Student: The target is a DUF35 domain-containing protein from Pseudomonadota, possibly just one domain of it. Its sequence is: MPQIDPDHQEWWAGLRRHEVLVQECPRCSALIFPPQPTCPHCRCLERGWRKSSGRGKVYSWIVVRRPSHPWFADKVPYPVVVVEMEEGFRVVGSIDCRLEELREGLAVEAGFEDIDEQVTLLRFRVAE

The starting design, an 81-residue minibinder, is: DDDDELESATVEWREEDGRPQATFTFTDKNGDELIIELSRNLDADLLRALAAIKRTSRSLKDVLSSLRSTFGIALPAELFR

Folding the sequences together gives this model.
Amino acid sequence: MPQIDPDHQEWWAGLRRHEVLVQECPRCSALIFPPQPTCPHCRCLERGWRKSSGRGKVYSWIVVRRPSHPWFADKVPYPVVVVEMEEGFRVVGSIDCRLEELREGLAVEAGFEDIDEQVTLLRFRVAE
Amino acid sequence: DDDDELESATVEWREEDGRPQATFTFTDKNGDELIIELSRNLDADLLRALAAIKRTSRSLKDVLSSLRSTFGIALPAELFR
């Protein structure tokens, strides 16, 4: 298990509440994802957080396949999408759709998969 | 688990509808494959991250762990089995 990045604590806490939070620079108002210790635009050391609407459009994606793995039947092919959120930042998550539905500009909204009390995953769904 | 040491890691480029496409294939010494196919609208940060993962990973679990850490997201545990 890779180390939980301390800068991601608010992100994970937001997901547990079924919210998508994005880091917002209090000096220049830039929206920053993934979370970083300093603003990449103005080098501000302070970080705020803003709640996203959860709506966006698919910008790009990957499809993960493990054809030789015997316990993968209902989880593959596994799409991971880069979503351009309507607020103007990009976030990565899984998506609940058929691969045939994936296209640039596909309207999506954030969903949440509660794994246990500590972990909730970001999982987009097709909007409308 | 310990048997998922990589034997090869390759990237193949192709053109689809006038746009470049990439497929990363990671194969361990038991013949198990992890394949990552990118969409036609290549995200530069995503591609850069995958290239770095290809360069540094020693096992299939390394690839999956690196995807998770690089994007700051959780991946389903099923992908690590």

What does the site look like?

Tutor: It centres on the target strand from Tyr59 to Arg65, which pairs with the binder's third strand. The Arg66 loop follows, and Tyr78, Val80 and Val92 offer greasy surface nearby. All structures and outcomes here are computational estimates, not measurements.

Student: Take the binder changes p.Leu38Tyr + p.Asp43Arg. Leu38 rests on target Ile62, while Asp43 lies against target Tyr59 and forms a salt bridge with Arg90.

Tutor: This variant ranks lower than the start. Tyr38 finds no stable partner, and Arg43 puts positive charge beside target Arg90. Lost packing and repulsion could both contribute.

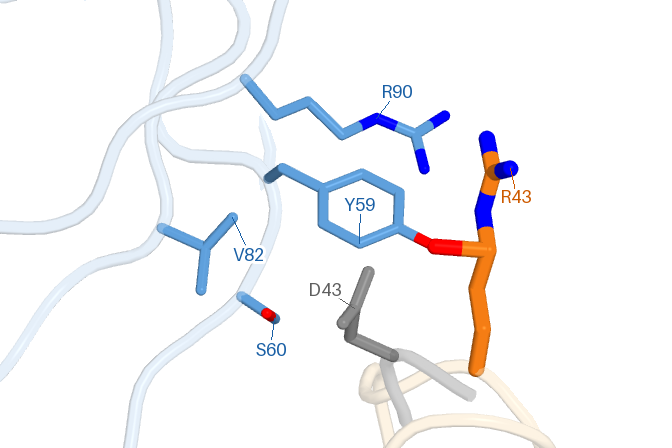
The p.Asp43Arg change near target Tyr59 and Arg90, with the old side chain gray, the new one orange and target residues blue. Throughout, dashed lines are the polar contacts of just the one model drawn; some don't hold up in repeat predictions, and the text doesn't count them.

Student: What about p.Ser65Thr + p.Arg68Ala, in the second helix? Ser65 has no lasting contact, and Arg68 grazes target Met1 and Pro2.

Tutor: The ranking is essentially unchanged. Ala68 meets target Pro2 and Thr65 stays clear, so probably little is at stake.

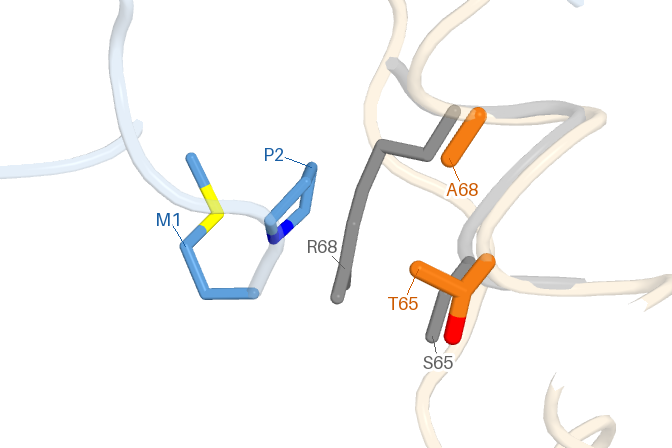
The p.Ser65Thr + p.Arg68Ala changes, with target Met1 and Pro2.

Student: And p.Leu42Pro + p.Leu64Asp? Leu42, in a loop, brushes target Ser60; Leu64, in the second helix, brushes target Arg66.

Tutor: It ranks higher and becomes the current lead. Pro42 still brushes Ser60, and Asp64 grazes target Tyr78. Binder Leu34 gains target Val64, while binder Asn41 loses hydrogen bonds. These contacts don't clearly explain the gain.

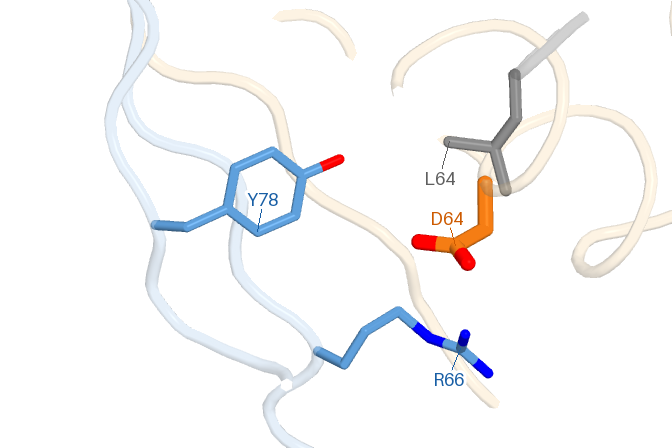
The p.Leu64Asp change, with target Arg66 and Tyr78.

Student: Next is p.Glu33Gln + p.Ala52Arg + p.Lys54Ala. Glu33 sits on target Pro67, its backbone hydrogen-bonding to Arg66 and Ser68. The other two make no lasting contact.

Tutor: It ranks level with the current lead. Gln33 keeps the Pro67 and Arg66 contacts, and positions 52 and 54 stay off the target. The charge at 33 seems dispensable.

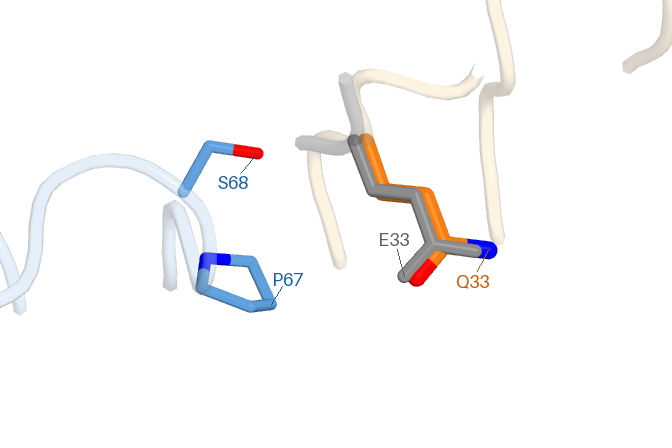
The p.Glu33Gln change, with target Pro67 and Ser68.

Student: How does p.Leu50Gln + p.Phe71Asp fare? Leu50 leans on target Ile62, and Phe71 covers target Val80 and Val92.

Tutor: It ranks far lower, and no reliable complex is predicted. Both changes put polar groups against hydrophobic surface, where shedding water is probably too costly.

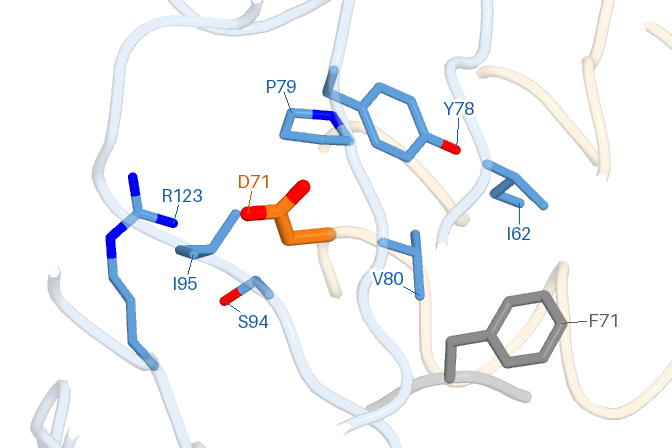
The p.Phe71Asp change, overlaid on the earlier pose, near target Ile62, Val80 and Ser94.

Student: Consider p.Leu60Trp + p.Ala74Asp. Leu60 packs against target Arg66, and Ala74 just reaches target Leu121.

Tutor: The ranking falls sharply. The binder shifts, Trp60 only skims Arg66, and binder Glu37 stops packing against target Arg65. Asp74 still grazes Leu121. Either the bulk or the new charge may disturb the fit.

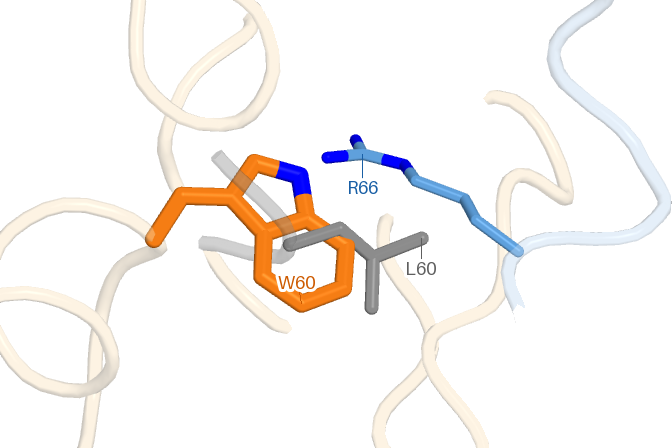
The p.Leu60Trp change, with target Arg66.

Student: Then p.Asp32Asn + p.Leu67Tyr? Asp32 lightly touches target Ser68 and His69; Leu67 sits against target Val64.

Tutor: Far lower, with no trustworthy pose. I suspect tyrosine is too large or polar for the spot beside Val64, though the other change isn't excluded.

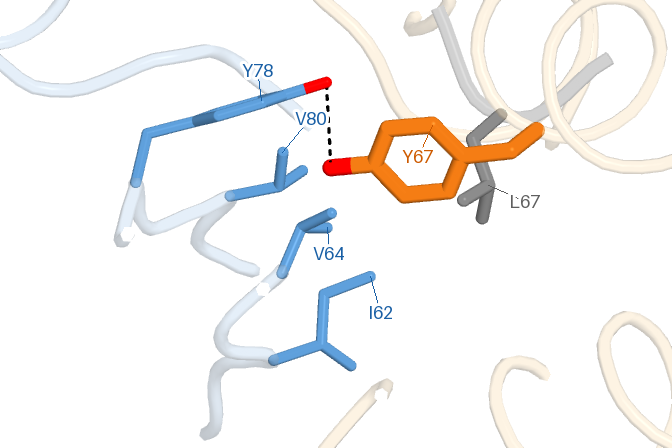
The p.Leu67Tyr change, with target Ile62, Val64, Tyr78 and Val80.

Student: In p.Leu34Tyr + p.Ile73Met, the old leucine contacts target Val64 and Arg66, and the old isoleucine contacts target Tyr78.

Tutor: This also ranks far lower. Tyr34 keeps both partners, while Met73 leaves Tyr78 for a target patch including Trp11, Trp12 and Phe33. That may misplace the binder loop, despite the fresh contacts.

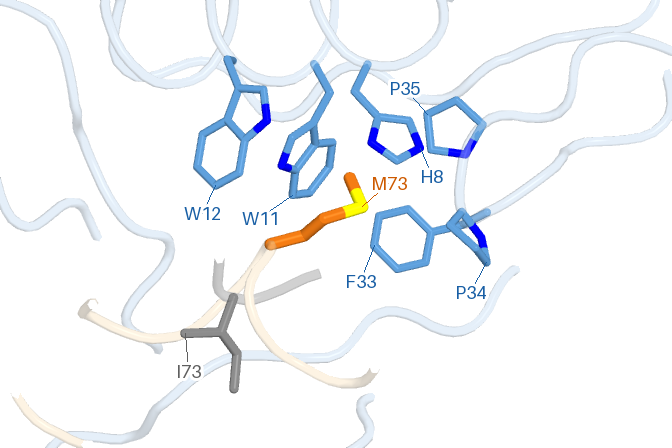
The p.Ile73Met change, with the old binder overlaid on the new pose, near target Trp11, Trp12 and Phe33.

Student: What happens with p.Asp64Trp + p.Arg68Ile? Asp64 grazes target Tyr78; Arg68 lies on that ring and hydrogen-bonds to the target Lys75 backbone.

Tutor: It ranks below the current lead. Ile68 loses contact, and Trp64 reaches target Val64. Binder Leu34 loses that valine and binder Phe71 loses target Val92, so the large ring may displace useful packing.

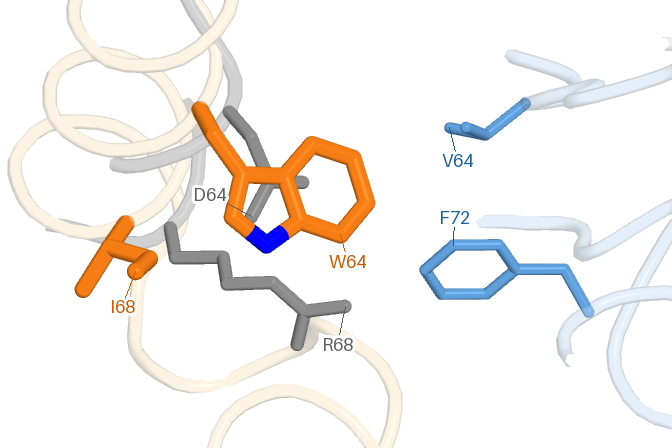
The p.Asp64Trp + p.Arg68Ile changes, with the old binder overlaid on the new pose, near target Val64 and Phe72.

Student: Now p.Glu37Val + p.Asp64Ile + p.Gly72Phe. Glu37 pairs its backbone with target Val63 and forms a salt bridge with Arg65. Asp64 grazes target Tyr78, and Gly72 target Leu121.

Tutor: The variant ranks lower, and its pose moves. Val37 keeps the backbone pairing but loses Arg65, Ile64 skims target Arg66, and Phe72 reaches the target's Trp11 patch. The missing salt bridge is one plausible cause.

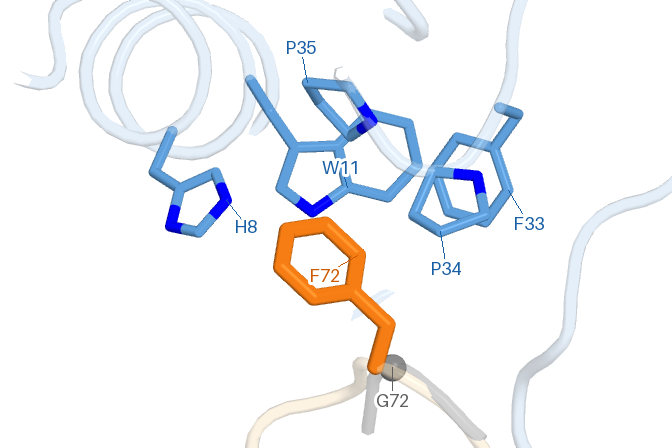
The p.Gly72Phe change, with the old binder overlaid on the new pose, near target His8, Trp11 and Phe33.

Student: And p.Leu46Ile + p.Gly72Pro + p.Phe80Leu? Leu46 touches target Ile62 and Val82, Gly72 skims target Leu121, and Phe80 has no regular partner.

Tutor: It ranks about the same. Ile46 keeps Val82 but loses Ile62, Pro72 makes only glancing contacts, and Leu80 stays away. A similarly sized aliphatic group apparently suffices at 46.

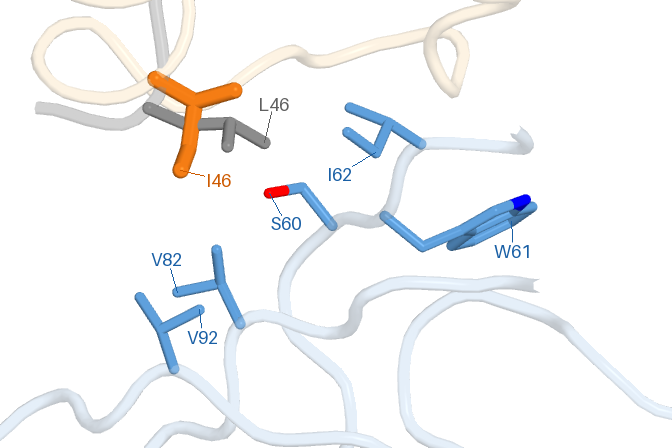
The p.Leu46Ile change, with target Ile62, Val82 and Val92.

Student: What of p.Glu33Gln + p.Leu34Val + p.Arg68Gln? On the target, Glu33 contacts Arg66, Pro67 and Ser68; Leu34, Val64 and Arg66; and Arg68, Lys75 and Tyr78.

Tutor: It ranks higher, so all three carry forward into the current lead. Gln33 keeps Pro67, Val34 keeps Arg66, and Gln68 lets go. Those losses don't explain the improvement. Valine does suit strands, but no change can take the credit alone.

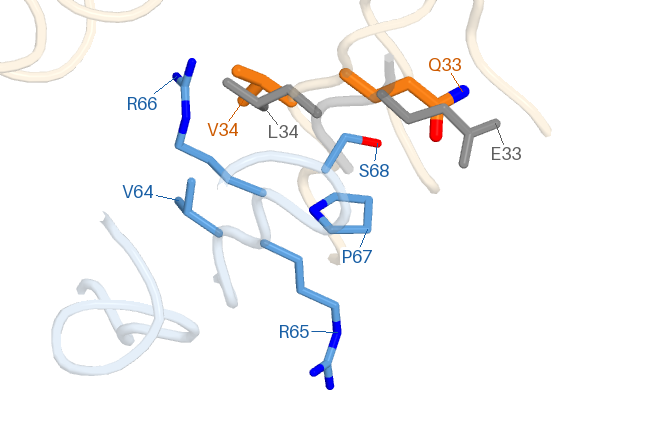
The p.Glu33Gln + p.Leu34Val changes, with target Val64, Arg66, Pro67 and Ser68.

Student: Take p.Ile73Gln + p.Arg81Gln. Ile73 now nestles against target Tyr78, Val80 and Ser94, while Arg81 has no lasting contact.

Tutor: Here the ranking drops. Gln73 abandons those partners for target Trp12, and Gln81 remains free. An amide probably suits that largely hydrophobic spot poorly.

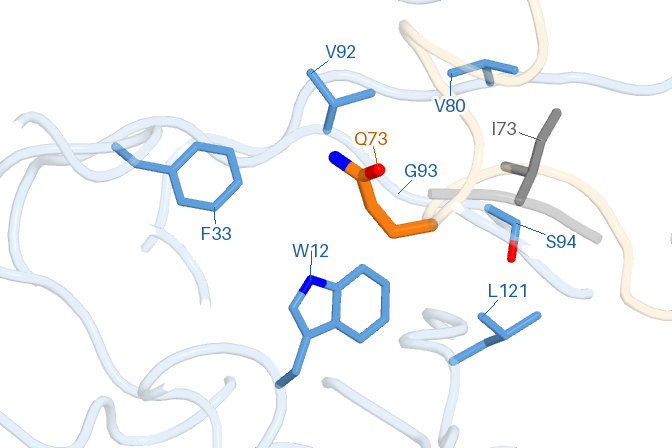
The p.Ile73Gln change, with target Trp12, Val80 and Ser94.

Student: How about p.Gly72Pro + p.Ile73Gln? Gly72 skims target Leu121, and Ile73 has those same partners.

Tutor: It ranks lower too. Pro72 has no stable contact, Gln73 only brushes the target, and binder Leu75 loses target Tyr78. Since proline was tolerated earlier, glutamine is the likelier cause.

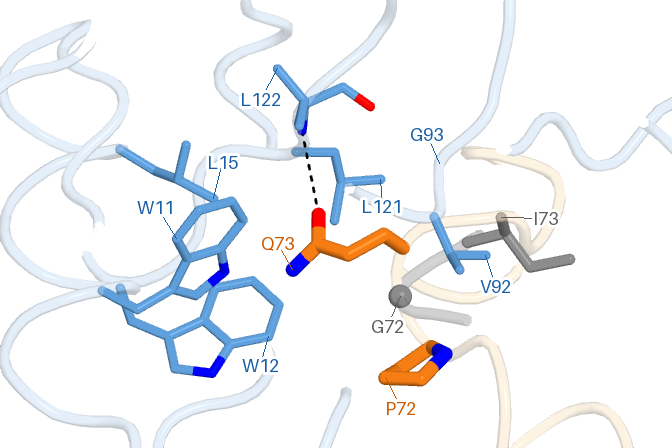
The p.Gly72Pro + p.Ile73Gln changes, with target Trp12, Val92 and Leu121.

Student: And p.Asn41Ser + p.Leu46Phe + p.Leu75Met? On the target, Asn41 grazes Tyr59, Ser60 and Glu104, Leu46 meets Ile62 and Val82, and Leu75 meets Tyr78.

Tutor: The current lead ranks above it. Ser41 loses touch, Met75 keeps Tyr78, and Phe46 spreads onto target Trp61, Val80 and Val81. The ring may crowd a space that fits leucine or isoleucine.

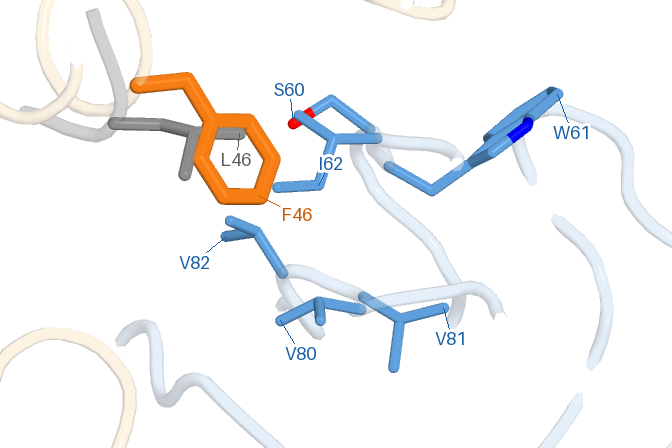
The p.Leu46Phe change, with target Trp61, Ile62, Val80 and Val82.

Student: Consider p.Ile35Met + p.Leu67Glu. Ile35 pairs its backbone with target Arg65 and rests on Pro67, while Leu67 touches target Val64.

Tutor: It ranks far lower, without a dependable predicted complex. Burying a carboxylate against Val64 is probably costly, and methionine may support the strand less well. Both variants replacing Leu67 fall heavily, though neither isolates it.

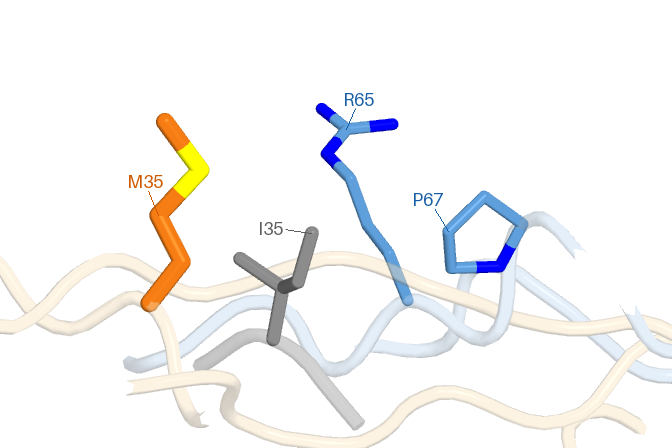
The p.Ile35Met change, overlaid on the earlier pose, near target Arg65 and Pro67.

Student: What about p.Gly72Pro + p.Ile73Gln + p.Leu79Phe? On the target, Gly72 skims Leu121, Ile73 contacts Tyr78, Val80 and Ser94, and Leu79 contacts Arg66 and Phe72.

Tutor: It ranks lower. Pro72 meets target Trp12, Gln73 meets Trp11 and hydrogen-bonds to the Val92 backbone, and Phe79 trades Arg66 for Lys75 and Tyr78. These additions apparently cannot replace the isoleucine's packing.

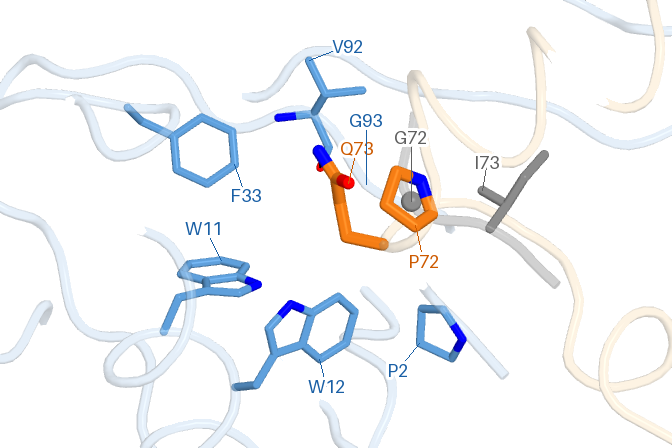
The p.Gly72Pro + p.Ile73Gln changes, with the old binder overlaid on the new pose, near target Trp11, Trp12 and Val92.

Student: Which design ranks best overall?

Tutor: The one carrying p.Glu33Gln + p.Leu34Val + p.Leu42Pro + p.Leu64Asp + p.Arg68Gln. It ranks above the start, with a confidently predicted interface in which binder Asp64 forms a salt bridge with target Arg66. Its sequence is: DDDDELESATVEWREEDGRPQATFTFTDKNGDQVIIELSRNPDADLLRALAAIKRTSRSLKDVDSSLQSTFGIALPAELFR

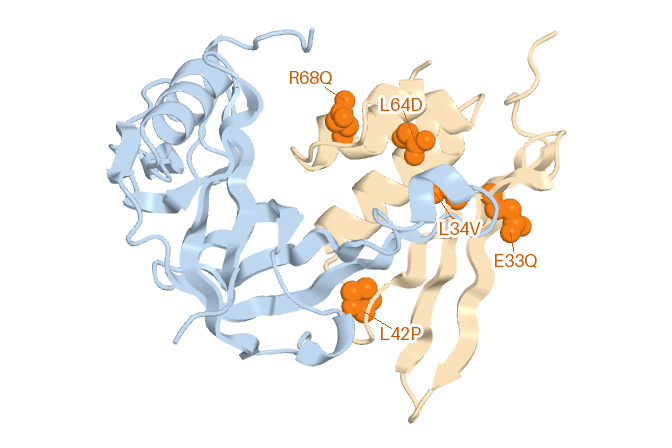
The final complex, with the target pale blue, the binder pale orange and side chains that differ from the start as orange spheres.

Student: So what does this target want from a binder?

Tutor: The predictions favor a strand whose residues 35, 37 and 39 pair backbones with target Arg65, Val63 and Trp61. Beside it they favor hydrophobic packing: binder Ile36, Leu38 and Leu46 on target Ile62, Leu67 on Val64, Phe71 on Val80 and Val92, and Ile73 on Tyr78 and Val80. Acidic side chains suit the target's arginines, with binder Glu37 facing Arg65, Asp43 facing Arg90 and Asp64 facing Arg66.

Because changes came in groups, each warning is an inference. The predictions disfavor polar replacements at binder positions 50, 67, 71 and 73, positive charge at 43, and bulky rings at 34, 38, 46, 60, 64 and 67. Reaching for the target's Trp11 patch brings extra contacts but no gain in predicted binding.